Shaping a minibinder for the small subunit of nitrite reductase

A tryptophan, with its broad aromatic face, sits on a strand near the start of our target, the small subunit of nitrite reductase (NADH). Around it lie greasy and charged side chains, facing a 64-residue binder. All structures and outcomes here are computed, and none has been checked by experiment.

Target: MKARTRWDVVCTVEDLVPDSGIAVWTKDGPVAVFYLPHRLPALFAVSHTDPFSGSNVLARGITGDVGGEPVVASPLYKQHFSLRSGVCLEDDGVQVRTYPVLLDGDRILLELPVSADQMDTQAA

Starting binder: MTLEEFLERAEKTYPSLAEYFKERRGNKSLEEFAERYDISSIRLKDDGSIIAMTMKELIEKLEQ

Here is the predicted structure of the unmutated complex.
Amino acid sequence: MKARTRWDVVCTVEDLVPDSGIAVWTKDGPVAVFYLPHRLPALFAVSHTDPFSGSNVLARGITGDVGGEPVVASPLYKQHFSLRSGVCLEDDGVQVRTYPVLLDGDRILLELPVSADQMDTQAA
Amino acid sequence: MTLEEFLERAEKTYPSLAEYFKERRGNKSLEEFAERYDISSIRLKDDGSIIAMTMKELIEKLEQ
Repeated sequence: MKARTRWDVVCTVEDLVPDSGIAVWTKDGPVAVFYLPHRLPALFAVSHTDPFSGSNVLARGITGDVGGEPVVASPLYKQHFSLRSGVCLEDDGVQVRTYPVLLDGDRILLELPVSADQMDTQAA
Repeated sequence: MTLEEFLERAEKTYPSLAEYFKERRGNKSLEEFAERYDISSIRLKDDGSIIAMTMKELIEKLEQ
């Protein structure tokens, strides 16, 4: 049986930076939310943690396009991660976690896991 | 397809998303609903993997 998930507000449209990422803190750890206004879809979310260093840096990475694929380059070791799949382009055995993103009015939501033992809590 | 039919199909495929939408649907047509969410990345595969797609693409897929 799959883990239970829920849609939680993590930021607003006013927080977004075009062609860049922002870091948001979530119940599942720090997440980097990227806004690429010239794409459909325009919003992507991946773990903020660089899996090679363990450092929380990916929102500060440089965004780009490799063969039509939206990517972010880690500021530390320069590996490129697909914003669609999370897969490292230089080492396909490495992948960052990706999160579904929803825009609802001016609010940005992520689909985040909920512990089976936690009380059902409605986040605002 | 109506918004109600979309939500019924989405409940089978993507229950967490359908649950969110049902609480917030209002009296919108499906087209008005889709315009509100057109720039989303959404989970669609049975194994829980994420596909980057728009709400229009999700609606088209669920019309089948």

At the outset, the binder's second helix lies against target W7 and L102, its first strand pairs with target V101, and its second strand and following loop reach target P100, P41 and L40. Each round changes two binder residues in the parent, the best design so far.

Round 1. Should I prioritize I39W with D46Y? Prediction: no, binding falls. In the parent, I39 on the first strand rests against target L43 and L103, while loop residue D46 has no steady partner. The variant cannot be placed reliably. Tryptophan may be too bulky here, though D46Y could share the blame.

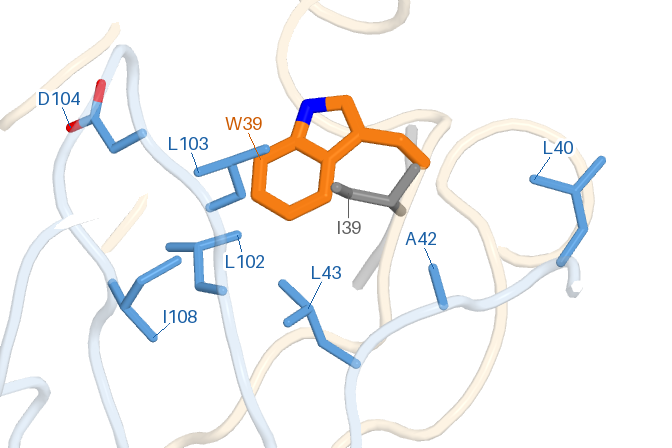
I39W overlaid on the parent's pose near target L43 and L103, with the old side chain gray, the new one orange and target residues blue. Each close-up shows one of several predicted models, with close polar atoms joined by dashes; a bond that most other predictions lack is treated as absent in the text.

Round 2. Is Y14F with I39V stronger or weaker than the parent? Prediction: neither, it binds about equally. Removing the hydroxyl from loop residue Y14 costs its hydrogen bond to target E111, and the smaller V39 only grazes the target. New backbone hydrogen bonds to target L103 and G105 may compensate. The parent stays.

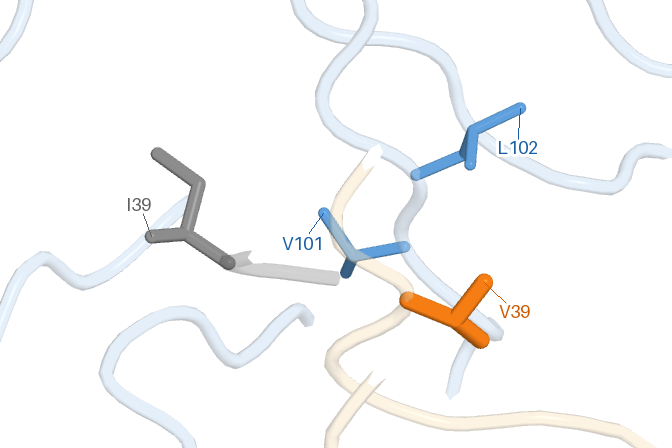
I39V near target V101 and L102, with the old binder overlaid on the new pose.

Round 3. Does Y37R with I42D gain binding? Prediction: no, it loses binding. On the first strand, Y37 covers target L102, L103 and D104; arginine keeps only D104, forming a salt bridge. D42 meets target R84, whereas isoleucine brushed P100. The pose shifts and binder R36 loses its own bridge to target D104, so the new charge pair may merely replace an old one.

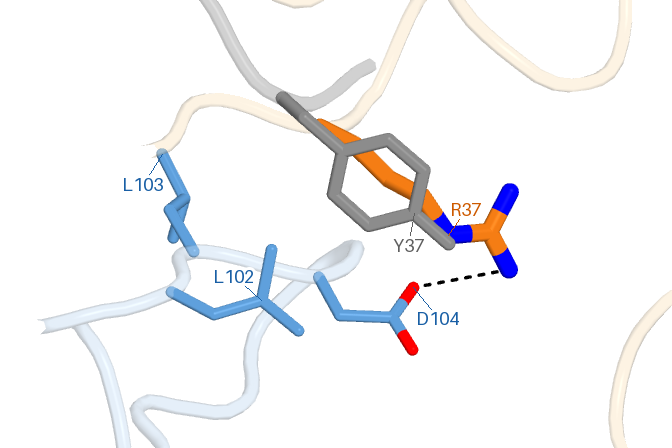
Y37R beside target L102, L103 and D104.

Round 4. Would dropping R24V with I51E mean missing a better binder? Prediction: yes, it binds better. Position 24, in the second helix, barely reaches target D104 either way. On the second strand, I51 had no steady contact, but glutamate lies against target R84. That opposite charge may help, despite target E69 nearby. Both changes enter the parent.

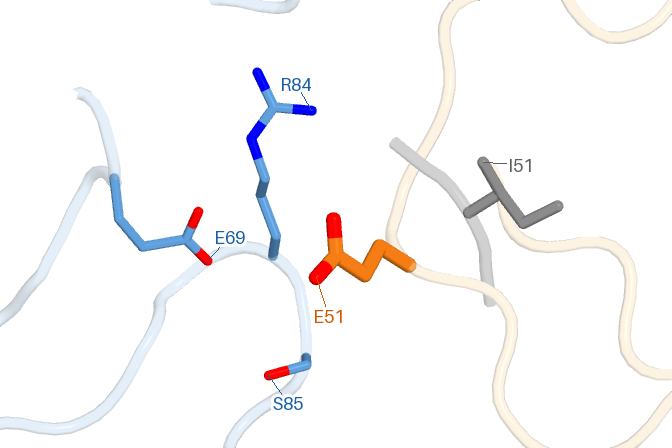
I51E near target E69, R84 and S85.

Round 5. Does V24R with S40G deserve priority? Prediction: yes, binding rises. The restored R24 remains peripheral. On the first strand, S40 touched target L102 and hydrogen-bonded to the L103 backbone; glycine makes only glancing contact. Losing the side chain may let the strand settle, and binder S41 now reaches target F44. Both changes carry forward.

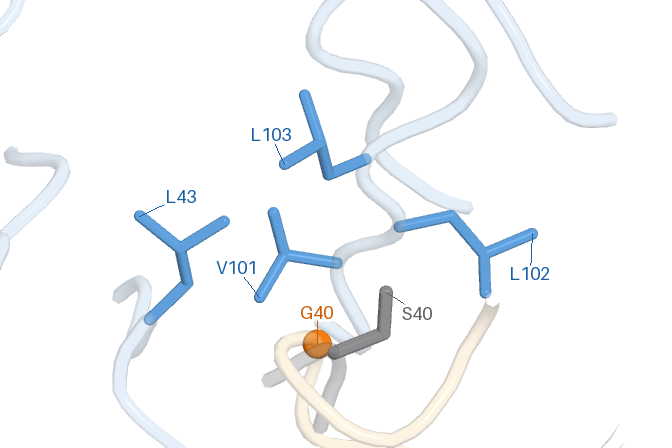
S40G among target L43, V101, L102 and L103.

Round 6. Is R24L with R43P a stronger binder or a weaker one? Prediction: much weaker. No dependable pose emerges. Position 24 hardly touches the target, but R43, on the first strand, hydrogen-bonds to target T98. Proline cannot donate that bond and fits strands poorly, making it the likelier culprit.

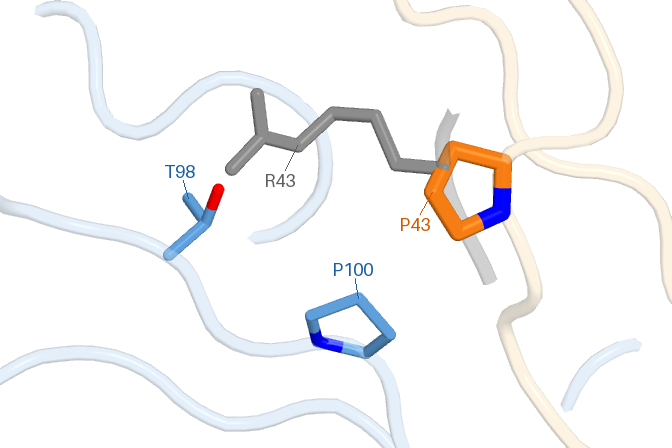
R43P near target T98 and P100.

Round 7. Should D46H with E51D count as a gain in binding? Prediction: no, it is a large loss. Histidine gives up the salt bridge from D46 to target K2. The shorter D51 still bridges to target R84 but no longer nestles against it, and binder A52 loses its backbone bond to that arginine. Keeping the charge seems insufficient.

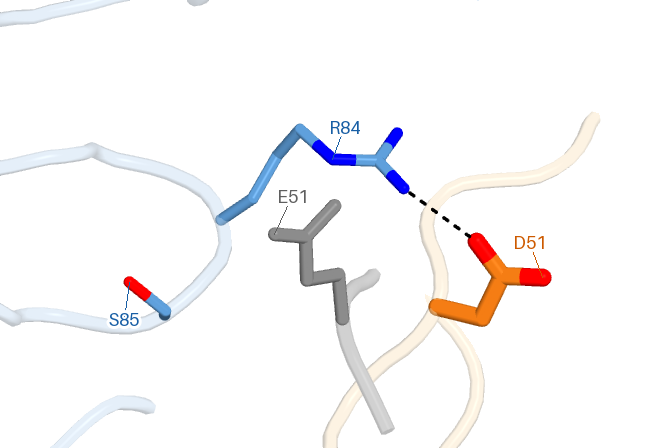
E51D beside target R84 and S85.

Round 8. If I drop E51F with T54M, do I miss a better binder? Prediction: no, binding declines sharply. Phenylalanine has no charge and only skims target R84, so that salt bridge goes, as does the one from binder D46 to target K2. Loop residue 54 touches target L40 and P41 as either threonine or methionine. The lost bridges may contribute, but the changes cannot be separated.

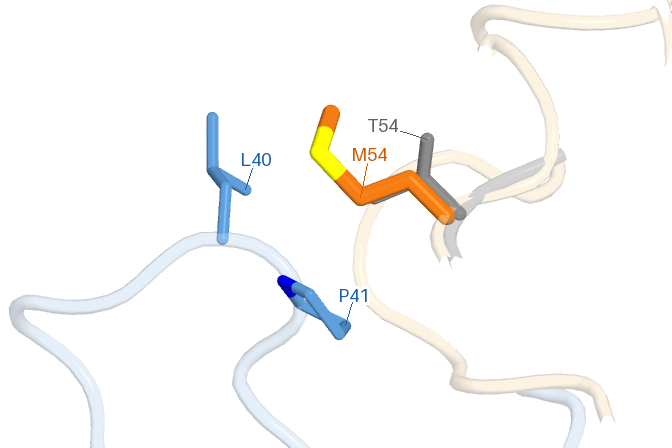
T54M against target L40 and P41.

Round 9. Should S41N with D46E be made first? Prediction: no, binding falls steeply. S41 anchors the first strand, hydrogen-bonding to the backbone of target L43 and V101 and touching P41 and F44. The larger asparagine manages only faint contacts, suggesting a space sized for serine. E46 also loses target K2 despite keeping its charge.

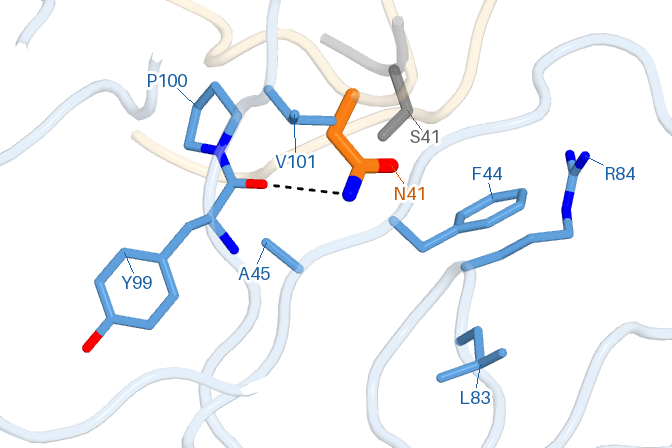
S41N among target F44, Y99, P100 and V101.

Round 10. Which describes Y20S with A52L, stronger or weaker? Prediction: far weaker. Y20, in the second helix, spreads over target W7, L102 and L109 and hydrogen-bonds to D104. A52 sits against target R84. The variant has no trustworthy pose: serine probably leaves the greasy patch uncovered, and leucine may crowd the second strand.

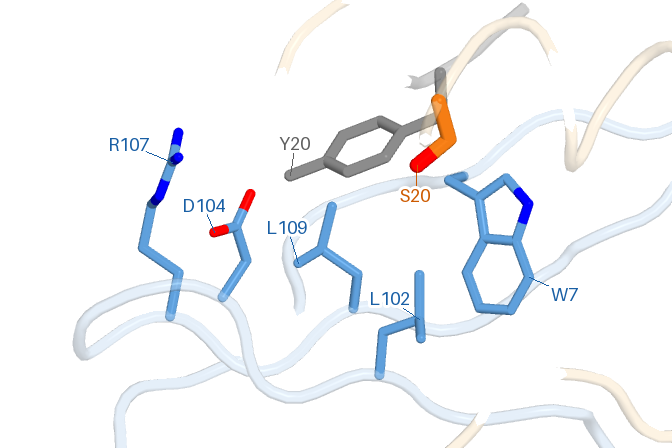
Y20S overlaid on the parent's pose near target W7, L102, D104 and L109.

Round 11. Is S41P with M55F a gain-of-binding variant? Prediction: no, it loses heavily. The complex cannot be modelled with confidence. Proline has neither the hydroxyl nor the backbone NH of S41, so it likely disrupts bonding to target L43 and V101. M55, in the fourth helix, only brushed target L102.

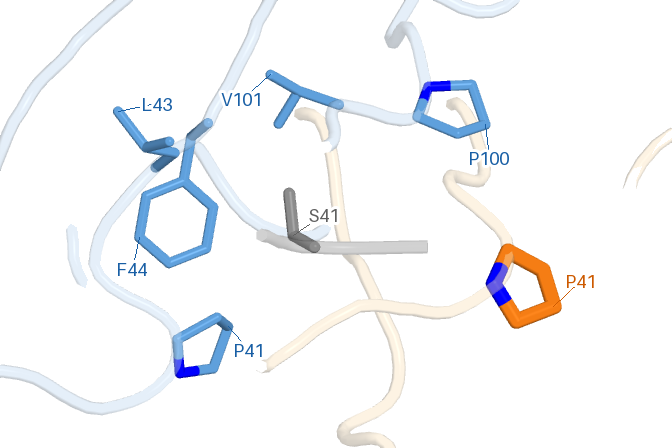
S41P overlaid on the parent's pose near target L43, F44 and V101.

Round 12. Would skipping S16V with R24Y cost me a better binder? Prediction: no, binding drops sharply. S16, in the second helix, hydrogen-bonds to target T5 and E111, which valine's side chain cannot do. That may be why no convincing pose appears, although a ring at peripheral position 24 could also interfere.

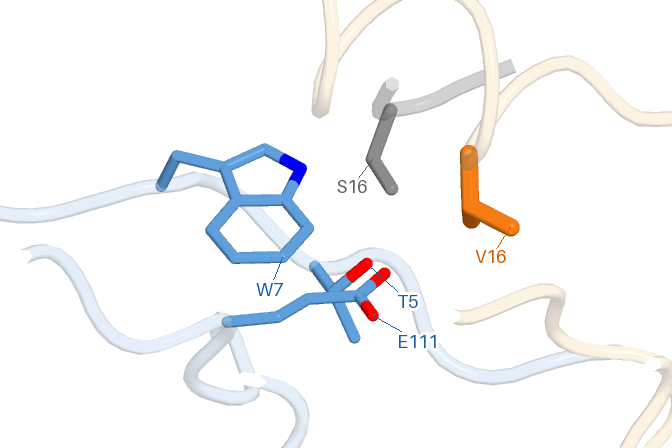
S16V overlaid on the parent's pose near target T5, W7 and E111.

Round 13. Should I prioritize E51I with A52S? Prediction: yes, binding rises. Isoleucine returns and surrenders the salt bridge to target R84, so that bridge appears dispensable. S52 loses alanine's backbone bond to target R84 but touches both it and P41. The pose shifts: binder S16 trades target T5 for hydrogen bonds to W7, and binder R36 regains its bridge to target D104. The gain may come from this reseating. Both changes join the parent.

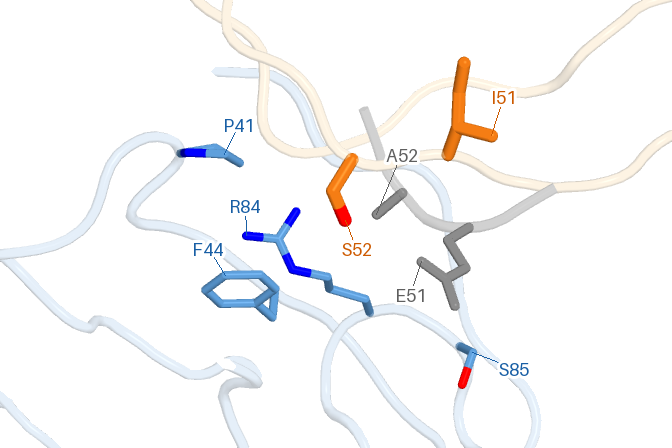
A52S and E51I near target P41, F44, R84 and S85.

Round 14. Is Y20L with I42Y stronger or weaker than this parent? Prediction: weaker. Leucine still covers target W7, L102 and L109 but loses tyrosine's hydrogen bond to D104. Y42 reaches target W7 and L102, whereas isoleucine grazed P100. The pose shifts and binder S16 lets go of target W7. Extra greasy contact apparently cannot replace those polar links.

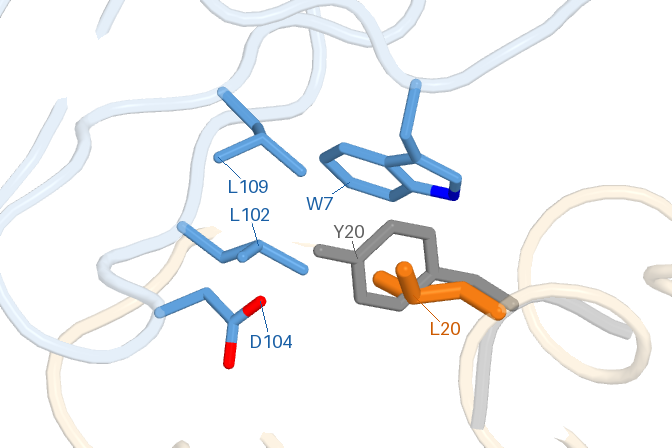
Y20L among target W7, L102, D104 and L109.

Round 15. Does Y37D with I39L gain binding? Prediction: no, the loss is large. The binder finds no reliable placement. Y37 lay against target D104, so aspartate would probably put two negative charges together. I39 touched the target only lightly, and leucine's share is unclear.

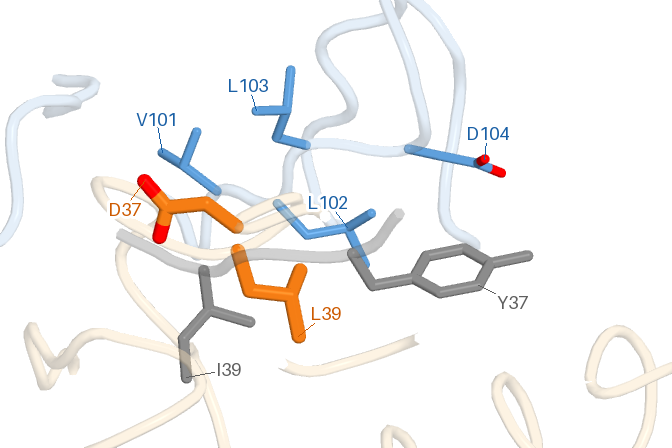
I39L and Y37D overlaid on the parent's pose near target V101, L102, L103 and D104.

Round 16. I'm tempted to drop E19M with G40F; would I miss a better binder? Prediction: no, binding declines steeply. Position 19, in the second helix, has no steady contact either way. F40 keeps glycine's backbone bond to target V101 and adds contact with P41, L43 and L103. These contacts do not explain the loss, though the ring may crowd the paired strands.

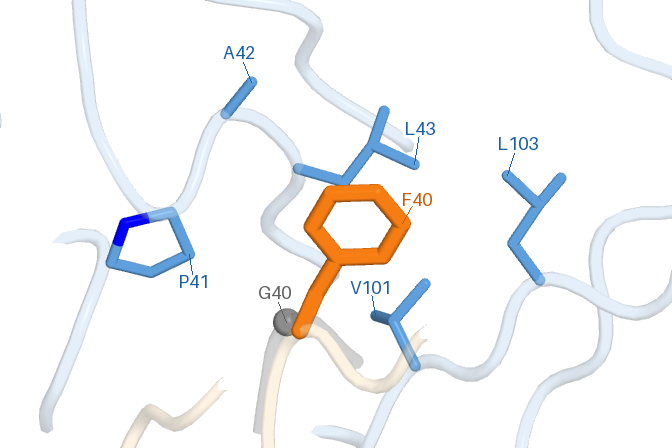
G40F among target P41, L43, V101 and L103.

Round 17. Does R43K with T54A deserve priority? Prediction: no, binding falls sharply. R43 now lies over target P100 and forms a salt bridge with E111, while T54 touches target L40 and P41. The variant's pose is uncertain. Lysine keeps the charge but lacks arginine's flat, multi-donor tip, and alanine offers less surface; either could matter.

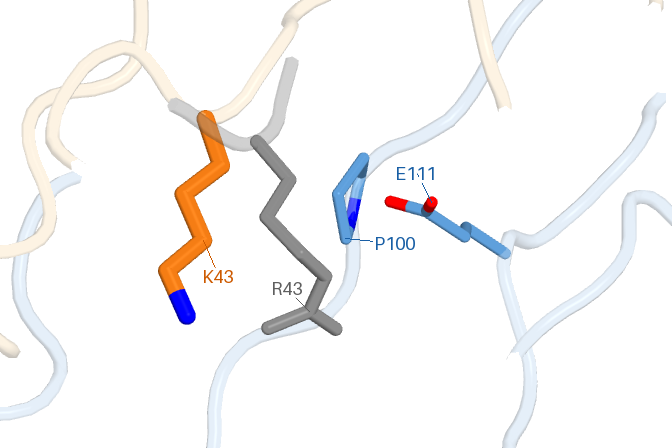
R43K beside target P100 and E111.

The best design comes from round 13 and is predicted to bind far better than the start, with a confidently modelled interface. Since positions 24 and 51 reverted, it differs only by S40G and A52S.

Final binder: MTLEEFLERAEKTYPSLAEYFKERRGNKSLEEFAERYDIGSIRLKDDGSIISMTMKELIEKLEQ

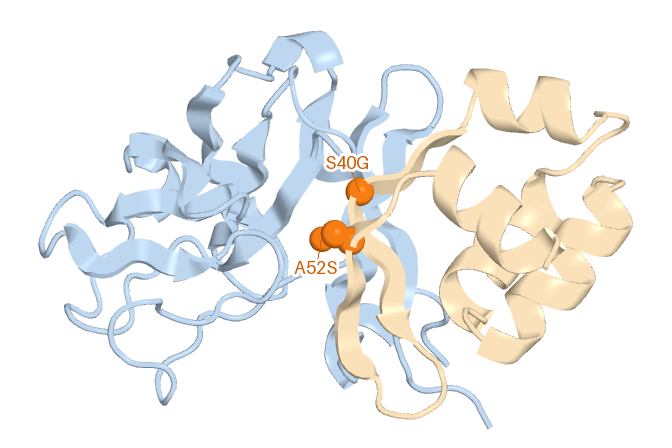
The final complex, with the target pale blue, the binder pale orange and side chains that differ from the start as orange spheres.

So what does this target want? With the caution that changes came in pairs, the predictions favor a binder strand that pairs its backbone with target V101 and L103, using glycine at 40 and serine at 41. They favor tyrosine at binder 20, covering target W7, L102 and L109 while bonding to D104, and a small hydrogen-bonding residue at 16 for target W7 and E111. Binder arginines at 36 and 43 meet target D104 and E111, and tyrosine at 37 rests on D104. Binder I50 covers target Y99 and P100, while a small serine at 52 and threonine at 54 meet the target loop around P41.

The predictions disfavor proline in the first strand, bulky residues at binder 39, 40 and 52, and a charge at 37. They also caution against treating similar charges as interchangeable, or assuming that more contact means a better binder.